# Reading an Antibody Interface on a Cupin Protein, Mutation by Mutation

The target is a quercetin dioxygenase-like cupin family protein, and the binder is an antibody Fv, made of a heavy-chain domain (VH) and a light-chain domain (VL). The site poses a mixed chemical problem. Nonpolar and aromatic patches want to be covered, but histidines, acids, an arginine and exposed loop backbone sit among them, and these want polar or charged partners. A good binder must satisfy both without burying a charge in the wrong place.

Both the structures and the binding outcomes described here are computed predictions; none has been measured.

Target sequence: MDRVTTDDRSPSTVAEGVSLADLARGERASMKFWRVEPGSTLPTHSHGNEQIGYVISGALTAVLADGTRPLPAGTSYAFESGELHGAENRGDEPAMGIGVLSPPRDAPDWGDGGE

Starting design, VH then VL: VH: EVQLVESGGGLVQPGGSLRLSCAASGFTISNHIMHWVRQAPGKGLEWVASIVVNPLRTYYADSVKGRFTISADTSKNTAYLQMNSLRAEDTAVYYCARDFDFGFDYWGQGTLVTVSS VL: DIQMTQSPSSLSASVGDRVTITCRASQRVYDVGYIAWYQQKPGKAPKLLIYSDTNLQSGVPSRFSGSRSGTDFTLTISSLQPEDFATYYCQQSGYSGIATFGQGTKVEIK

In silico complex, binder last:
Amino acid sequence: MDRVTTDDRSPSTVAEGVSLADLARGERASMKFWRVEPGSTLPTHSHGNEQIGYVISGALTAVLADGTRPLPAGTSYAFESGELHGAENRGDEPAMGIGVLSPPRDAPDWGDGGE
Amino acid sequence: EVQLVESGGGLVQPGGSLRLSCAASGFTISNHIMHWVRQAPGKGLEWVASIVVNPLRTYYADSVKGRFTISADTSKNTAYLQMNSLRAEDTAVYYCARDFDFGFDYWGQGTLVTVSS
Amino acid sequence: DIQMTQSPSSLSASVGDRVTITCRASQRVYDVGYIAWYQQKPGKAPKLLIYSDTNLQSGVPSRFSGSRSGTDFTLTISSLQPEDFATYYCQQSGYSGIATFGQGTKVEIK
């Protein structure tokens, strides 16, 4: 059994106002906690991992190749393997949630770039 | 089969213009980020530009900002690089490439641009 | 501007040797994003070896591996083969929308 709380992890900033933290990890899937500050954008990208997620609080807008989709708190979502996707927080409060990726994907180890 | 074919290279005088094409087959370009990368004779690789087709976003290396424009025509499954105000240092083989997960997994064969007086 | 510095600029090694090429970023890590590694032989387009720091591209032999420690990024060839004579490039890209290549490392077989 692997048990992790958000307080156990240091988040990694992946874009201005966007952070990820590794949560529980199994052999076939991993979970991340994500946070997007008001007005912030996670630019469009792709990965081979299929991703399902759930918005815990705030609201997020998914940005897809064929348009946008609102994701208010309480919404689950799925991005297929290789699907281009991005995200925007168009609201006034932080958006937070979880994403599960299969196969597993770690948050990047950004470290301290200057030493 | 995924293929990228560049065309439109040639000899041009300084200050001139050229338009390069990157015809894609085996995938739909609007579902991928597309890049241009160049390589001067005997030199290393230099990233030039990228495009996300929708929502439209474009990015440029500082060396080409204001002179080069990347674009795409989804009905022809083709990306373009419009190169204006060409300089001798723009002489290079120009490759187009497809992005997947922060790597360029498919490349064209390249097209040579020579800028010479 | 993010600069990617590769070392060494060139190296000579024997078949079977372990070869290590290092790439270092000049700036803060999250702006650097992810690292890819490419192999290029004369007259050919580059070939992707490693993407997203450590993922081996399909069809690439398992003797190639990538790793990251802070701002230091490493391509390792565990047992050099004759077909590995080539120039190798690191490349950063991330959510900033830009990408930068290192200057390249030429690997020569003794």
């Amino acid at each position: 059994m692997d048990r992790v709380t958000t307080d156990d992890r240091s988040p990694s900033t992946v874009a201005e106002g966007v952070s990820l933290a590794d949560l529980a990890r199994g052999e076939r899937a991993s979970m991340k906690f994500w946070r997007v500050e008001p007005g912030s954008t996670l630019p469009t990208h792709s990965h081979g991992n299929e991703q399902i997620g759930y918005v815990i609080s705030g609201a997020l807008t998914a940005v897809l190749a064929d348009g946008t989709r609102p994701l208010p708190a309480g919404t689950s979502y799925a991005f297929e393997s290789g699907e281009l996707h991005g995200a925007e927080n168009r609201g006034d409060e932080p958006a937070m949630g979880i994403g599960v990726l299969s196969p597993p994907r770690d948050a990047p180890d950004w470290g301290d770039g200057g030493e | 089969e995924v293929q990228l074919v560049e065309s439109g290279g040639g000899l041009v005088q300084p200050g001139g213009s050229l338009r390069l094409s990157c015809a894609a087959s085996g995938f739909t370009i609007s579902n991928h980020i597309m890049h241009w990368v160049r390589q001067a004779p005997g030199k290393g690789l230099e990233w030039v530009a990228s495009i996300v087709v929708n929502p439209l976003r474009t990015y440029y290396a500082d060396s080409v900002k204001g002179r080069f424009t990347i674009s795409a025509d989804t009905s022809k499954n083709t990306a373009y690089l419009q190169m204006n105000s060409l300089r001798a240092e723009d002489t290079a083989v120009y490759y187009c490439a497809r992005d997947f997960d922060f790597g360029f997994d498919y490349w064209g064969q390249g097209t040579l641009v020579t800028v010479s007086s | 501007d993010i600069q990617m510095t590769q070392s060494p600029s060139s190296l000579s090694a024997s078949v079977g040797d372990r070869v290590t090429i290092t790439c270092r970023a000049s700036q803060r890590v999250y702006d650097v994003g992810y690292i890819a590694w490419y192999q290029q032989k004369p007259g050919k387009a580059p070939k992707l070896l490693i993407y997203s720091d450590t993922n081996l591209q399909s069809g690439v032999p398992s003797r190639f591996s990538g790793s990251r420690s802070g701002t230091d990024f490493t391509l390792t060839i565990s047992s050099l083969q004759p077909e590995d004579f080539a120039t190798y490039y690191c490349q950063q890209s991330g959510y900033s929308g830009i990408a930068t290549f290192g200057q390249g490392t030429k690997v020569e077989i003794k």

Residues are numbered sequentially along each chain. In the starting model, VH reaches the target's Thr44, Val63 and Ala65 through CDR-H2, and the stretch from Ser46 to Gly48 through CDR-H3. VL covers Thr13 to Ala15, Pro108 and Trp110, mostly through CDR-L1. This design is the first baseline.

## VL Val29→Asn with VL Tyr95→His

In CDR-L1, Val29 packs on target Trp110. In CDR-L3, Tyr95 covers target Val14, Leu42, Pro43 and His45. The design changes both. Its predicted affinity is much lower, so the baseline stands. The model cannot place either new side chain reliably. Both replacements are more polar than the residues they replace, which may suit these largely nonpolar surfaces poorly, but the two effects are not separated.

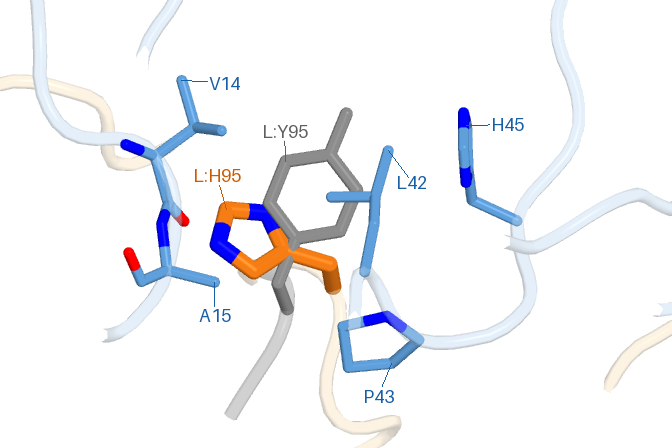
VL Tyr95→His near target Val14, Ala15, Leu42, Pro43 and His45, with the old side chain gray, the new one orange and the target blue; the variant is laid onto the earlier design's pose. These views use one predicted model apiece and draw its polar contacts as dashes; the text counts only contacts that most of the models share.

## VH Ile33→Asp with VH Val52→Leu and VL Tyr30→Leu

VH Ile33 lightly touches target Thr44, His45 and Leu84, VH Val52 packs on Thr44, and VL Tyr30 lies against Thr13, Val14 and Ala15. With all three mutated, the modelled interface deteriorates severely, and the baseline is kept. No new side chain settles into a trustworthy position. One likely contributor is Asp33, which brings a charge close to nonpolar Leu84.

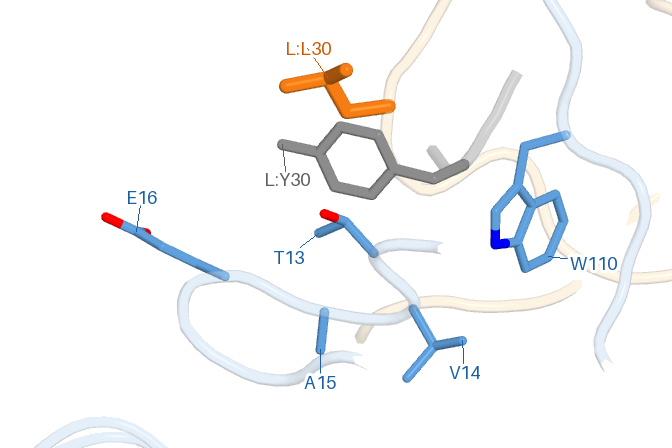
VL Tyr30→Leu near target Thr13, Val14, Ala15, Glu16 and Trp110, laid onto the earlier design's pose.

## VH Ser30→Arg

Ser30, in CDR-H1, only grazes target Ala65 and Leu84. This single mutation is predicted to be beneficial, and the design becomes the new baseline. Arg30 still makes light contacts, but they now extend to Asp66, and neighbouring VH Ile33 packs on Leu84. Attraction between the positive arginine and the negative aspartate is a plausible reason.

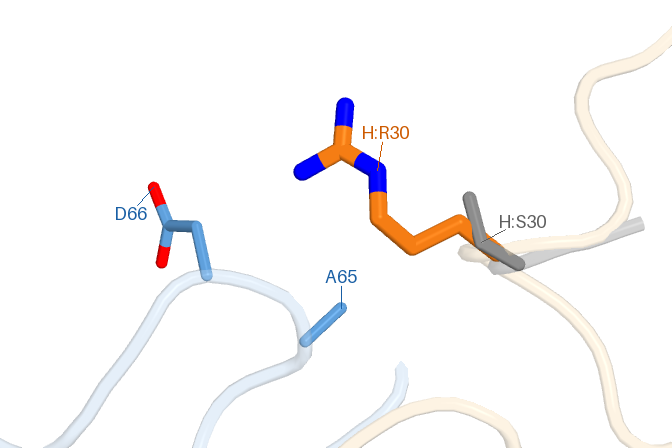
VH Ser30→Arg near target Ala65 and Asp66.

## VH Arg30→Asn with VL Tyr34→Gln

In the new baseline, VH Arg30 brushes target Ala65, Asp66 and Leu84, while VL Tyr34 packs on Pro108 and Trp110. Replacing both has a negative predicted effect, and Arg30 and Tyr34 are retained. Asn30 no longer reaches Asp66, and Gln34 has no lasting contact with the target. VH Phe100 gains Gly82, and the VH Asp101 side chain hydrogen-bonds to the backbone of Gly48, without rescuing the design. The loss of a positive charge and an aromatic ring may explain the result, in unknown proportions.

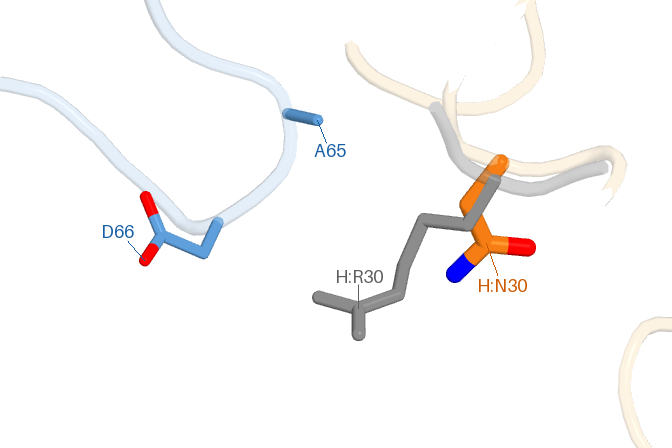
VH Arg30→Asn near target Ala65 and Asp66.

## VH Phe100→His with VL Tyr30→Gln

VH Phe100, in CDR-H3, packs on target His47 and Gly48. VL Tyr30 now touches Trp110 as well as Thr13, Val14 and Ala15. The paired mutations are predicted to be harmful, and the baseline does not change. His100 keeps only His47, and Gln30 keeps only Trp110. Both new side chains are smaller and more polar, so lost nonpolar coverage is a reasonable inference.

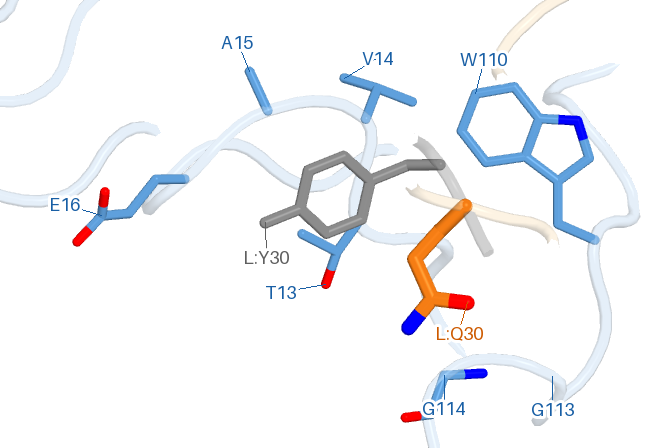
VL Tyr30→Gln near target Thr13, Val14, Ala15, Glu16, Trp110, Gly113 and Gly114.

## VH Ile33→Val with VL Arg28→Glu

VH Ile33 packs on target Leu84, and VL Arg28 lies loosely beside Asp112. Once both are changed, predicted affinity is far lower, and the design is set aside. Val33 merely grazes Thr44 and Leu84, Glu28 finds no stable partner, and VL Tyr30 loses Trp110. Glu28 puts a negative charge where a positive one faced an aspartate, a likely but unisolated contributor.

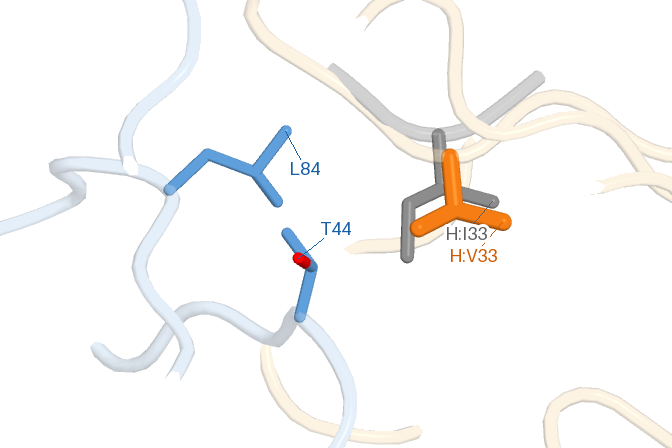
VH Ile33→Val near target Thr44 and Leu84.

## VH Phe100→Arg with VL Tyr30→Leu and VL Tyr34→Glu

Three aromatic residues change here: VH Phe100 on target His47 and Gly48, VL Tyr30 on Thr13, Val14, Ala15 and Trp110, and VL Tyr34 on Pro108 and Trp110. The combination is predicted to be strongly deleterious, leaving the baseline in place. The new side chains cannot be positioned with confidence. Losing three aromatic rings at once probably matters, though the design cannot say which loss costs most.

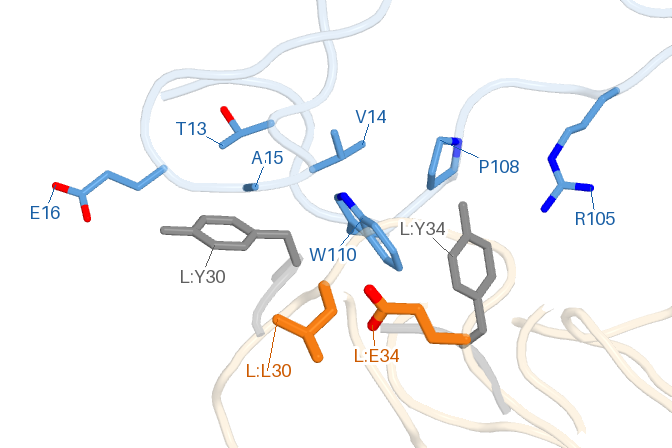
VL Tyr30→Leu and VL Tyr34→Glu near target Thr13 to Glu16, Arg105, Pro108 and Trp110, laid onto the earlier design's pose.

## VH Phe102→Asp

Phe102, in CDR-H3, packs on target His45. Changing it alone gives a severe predicted loss of affinity, and Phe102 stays. The model offers no dependable position for Asp102. Because nothing else changes, the loss belongs to this mutation. Aspartate is small and charged, and likely cannot replace the aromatic surface against His45.

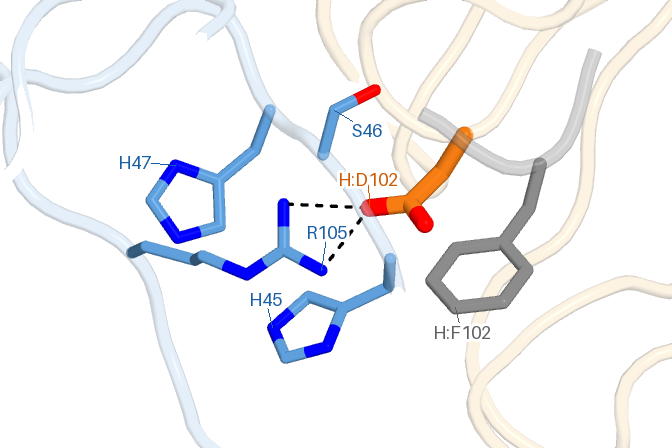
VH Phe102→Asp near target His45, Ser46, His47 and Arg105.

## VH Arg30→His with VH Asn31→Thr and VH Phe102→Tyr

Arg30 brushes target Ala65, Asp66 and Leu84, Asn31 brushes Ala65 and Leu84, and Phe102 packs on His45. The modelled interface deteriorates with this trio, so the baseline holds. His30 packs on Ala65 but leaves Asp66, Thr31 grazes only Leu84, and Tyr102 makes only light contacts with His45, Ser46 and Arg105. The added hydroxyl makes Tyr102 more polar than phenylalanine, which may loosen its hold on His45; the other two mutations could also contribute.

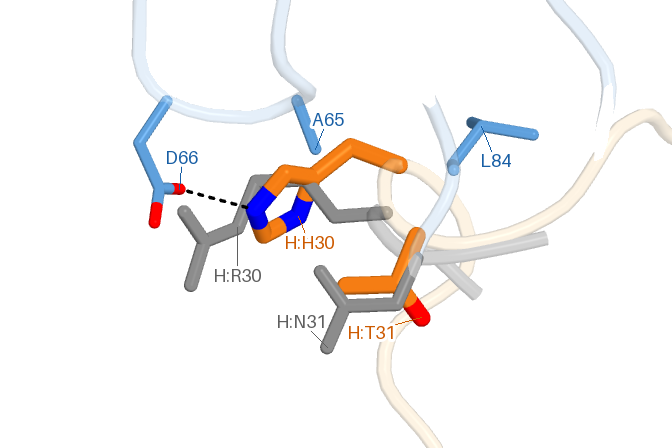
VH Arg30→His and VH Asn31→Thr near target Ala65, Asp66 and Leu84.

## VH Asn54→His with VL Tyr30→Glu and VL Gly33→Ala

The VH Asn54 side chain hydrogen-bonds to the backbone of target Ala65 and packs on that residue. VL Tyr30 covers Thr13, Val14, Ala15 and Trp110, and VL Gly33 grazes Trp110. Together the mutations are predicted to be neutral, and none is carried forward. His54 hydrogen-bonds to the backbone of Leu64 and packs on Ala65 and Gly67. Glu30 barely meets Thr13, but Ala33 packs on Trp110 and VL Val32 reaches Val14 and Pro108. These gains may offset the lost tyrosine contacts.

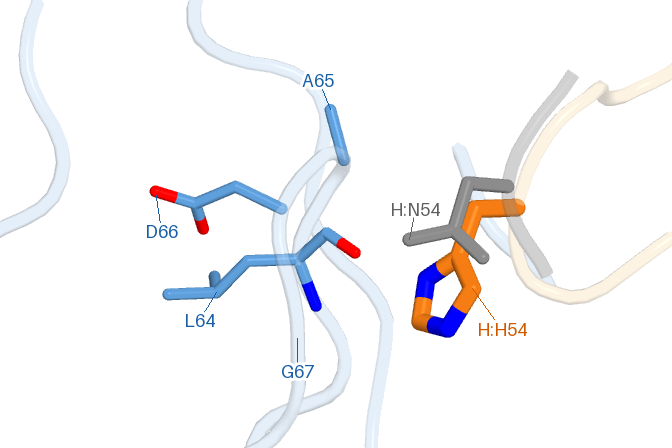
VH Asn54→His near target Leu64, Ala65, Asp66 and Gly67.

## VH Val52→Thr with VL Tyr30→Thr and VL Tyr34→Met

VH Val52 packs on target Thr44, VL Tyr30 on Thr13, Val14, Ala15 and Trp110, and VL Tyr34 on Pro108 and Trp110. Predicted affinity is drastically lower with all three replaced, and the baseline survives. The new side chains have no reliable placement. The loss of two aromatic rings is one possible cause, but the mutations cannot be ranked.

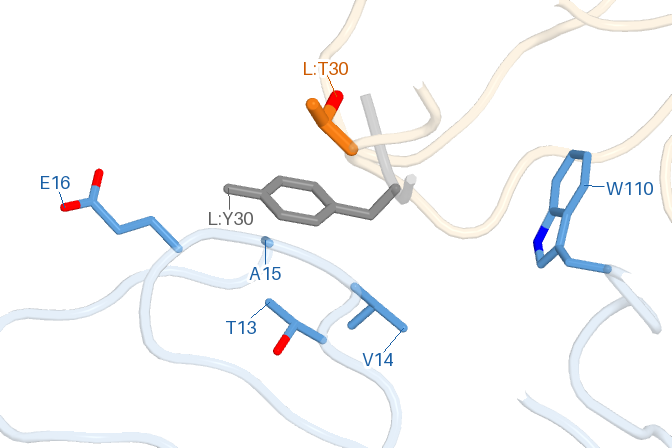
VL Tyr30→Thr near target Thr13, Val14, Ala15, Glu16 and Trp110.

## VL Gly33→Asp

Gly33 lies in CDR-L1 and just touches target Trp110. As a single mutation, aspartate is predicted to be harmless but no improvement, so glycine remains. Asp33 packs on Trp110, as does VL Arg28, and VL Asp31 reaches Ser12. Meanwhile VL Tyr30, Tyr34 and Arg68 all leave Trp110. Contacts gained and lost may roughly cancel.

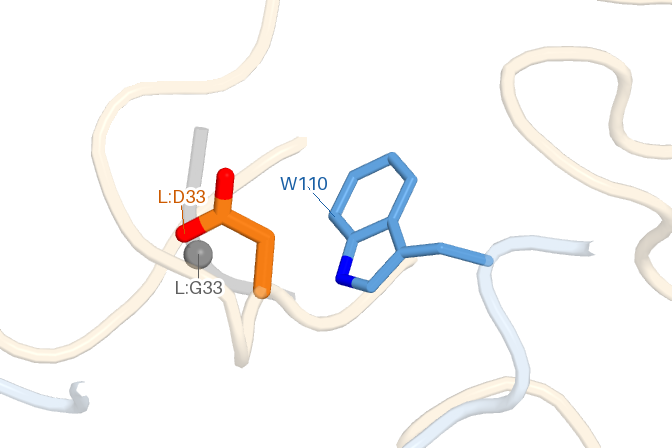
VL Gly33→Asp near target Trp110.

## VH Asn54→Tyr

Here Asn54, with its side-chain hydrogen bond to the backbone of target Ala65, is replaced on its own. The predicted effect is neutral, and the baseline is unchanged. Tyr54 loses that hydrogen bond but packs on both Ala65 and Gly67. Its larger aromatic surface may compensate for the lost polar contact.

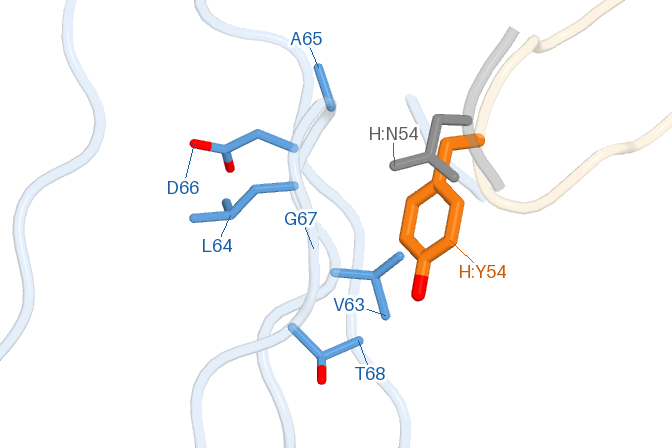
VH Asn54→Tyr near target residues Val63 to Thr68.

## VH Asn54→Tyr with VL Val32→Glu and VL Gly33→Asp

The two preceding mutations return together, joined by one at VL Val32, which has no lasting target contact in the baseline. The modelled interface improves, and all three mutations enter the new baseline. Tyr54 packs on target Ala65 and Gly67, Asp33 on Trp110, and Glu32 on Val14 and Pro108. VL Asp31 also packs on Ser12 and pairs backbone to backbone with Thr13. Since Tyr54 and Asp33 are each neutral alone, the gain probably depends on Glu32 or on the combination; this design cannot distinguish them.

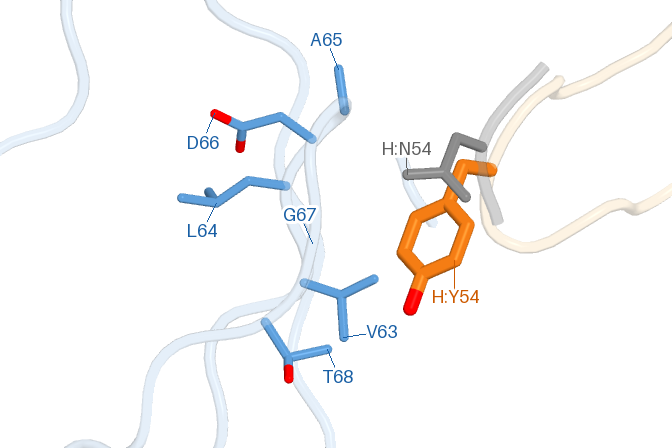
VH Asn54→Tyr, in the triple mutant, near target residues Val63 to Thr68.

## VH Asp101→Glu with VL Glu32→Phe and VL Tyr95→Gln

VH Asp101 is richly connected: it packs on target His47, forms a salt bridge with Arg105, and hydrogen-bonds to Ser46 through its backbone and to the backbone of Gly48 through its side chain. VL Glu32 packs on Val14 and Pro108, and VL Tyr95 on Val14, Leu42, Pro43 and His45. Changing all three is predicted to be severely harmful, and the baseline stays. None of the replacements is placed convincingly. Gln95 lacks the aromatic ring that covered this mostly nonpolar patch, which may be part of the cause.

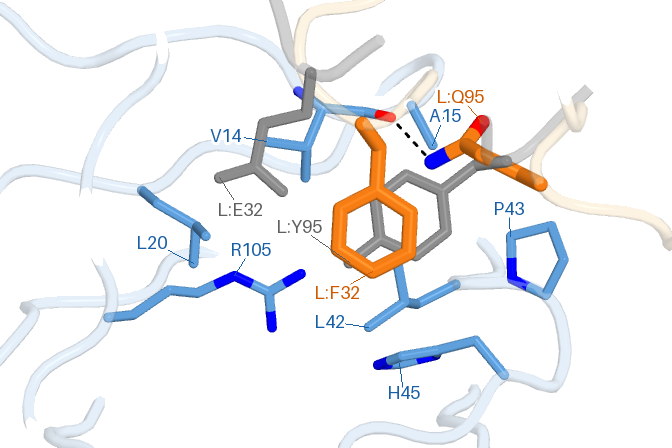
VL Glu32→Phe and VL Tyr95→Gln near target Val14, Ala15, Leu20, Leu42, Pro43, His45 and Arg105.

## VH Arg57→Tyr with VL Gly97→Gln

VH Arg57, in CDR-H2, skims target Thr41 and Pro43, while VL Gly97, in CDR-L3, has no steady contact. Predicted affinity is higher with both mutations, and they join the baseline. Tyr57 only skims Glu88, whereas the Gln97 side chain hydrogen-bonds to the backbone of Thr44. VL Phe73 also packs on Trp110, though a backbone hydrogen bond from VL Gly70 to Asp109 disappears. Gln97 supplies a polar group that glycine lacks, a plausible source of the gain, but the pair is not separated.

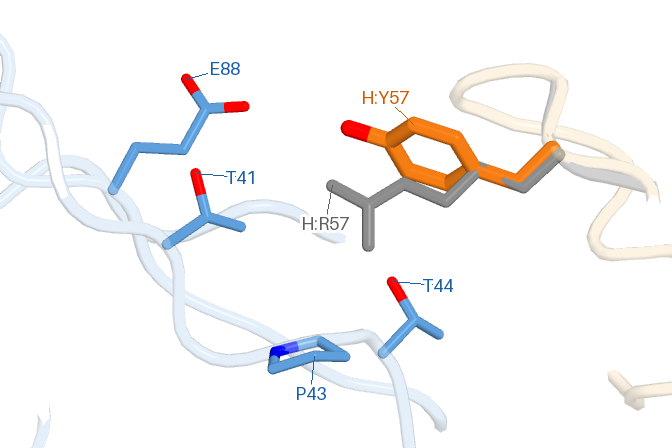
VH Arg57→Tyr near target Thr41, Pro43, Thr44 and Glu88.

## The best design

The last baseline is the overall best. It carries VH Ser30→Arg, Asn54→Tyr and Arg57→Tyr, with VL Val32→Glu, Gly33→Asp and Gly97→Gln. Its predicted affinity is far higher than the starting design's, and its interface is modelled with confidence, though real binding remains unknown.

Best design, VH then VL: VH: EVQLVESGGGLVQPGGSLRLSCAASGFTIRNHIMHWVRQAPGKGLEWVASIVVYPLYTYYADSVKGRFTISADTSKNTAYLQMNSLRAEDTAVYYCARDFDFGFDYWGQGTLVTVSS VL: DIQMTQSPSSLSASVGDRVTITCRASQRVYDEDYIAWYQQKPGKAPKLLIYSDTNLQSGVPSRFSGSRSGTDFTLTISSLQPEDFATYYCQQSGYSQIATFGQGTKVEIK

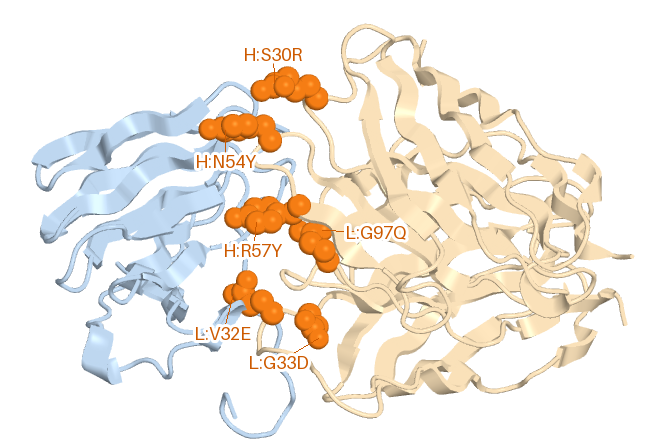
The whole complex, with the target pale blue, the binder pale orange and the side chains that differ from the start shown as orange spheres.

## What this target wants from a binder

The predictions favor an aromatic, uncharged residue at VH 102, against target His45. Aspartate alone is severely harmful there, while tyrosine appears only in a weaker combination. Phenylalanine at VH 100, against His47 and Gly48, also looks worth keeping, although histidine and arginine were never tested alone.

At VH 30, arginine is the clearest single gain. In the best model its side chain hydrogen-bonds to the backbone of Ala65, and both attempts to replace it, each with other mutations, fare worse. Small nonpolar contacts from VH Ile33 and Val52 also merit caution, since every design that changes either is predicted to be much worse. VH 54 is more tolerant: tyrosine alone is neutral.

On VL, the predictions favor keeping Tyr95 over the patch formed by Val14, Leu42, Pro43 and His45, and Tyr34 against Pro108. Every design that alters either is worse, but always with companion mutations. Tyr30 is less certain, because one combination containing Glu30 is neutral.

Charge should match its surroundings. VH Asp101 pairs with Arg105, VL Arg28 with Asp112, and VL Glu32 with Lys32 in the best model. Reversing the charge at VL 28 is a change to avoid, although its cost was not isolated. Finally, a polar side chain at VL 97 can use the exposed backbone of Thr44. In short, the predictions favor aromatic cover over the nonpolar patches, opposite charges beside charged residues, and polar groups where the backbone is open.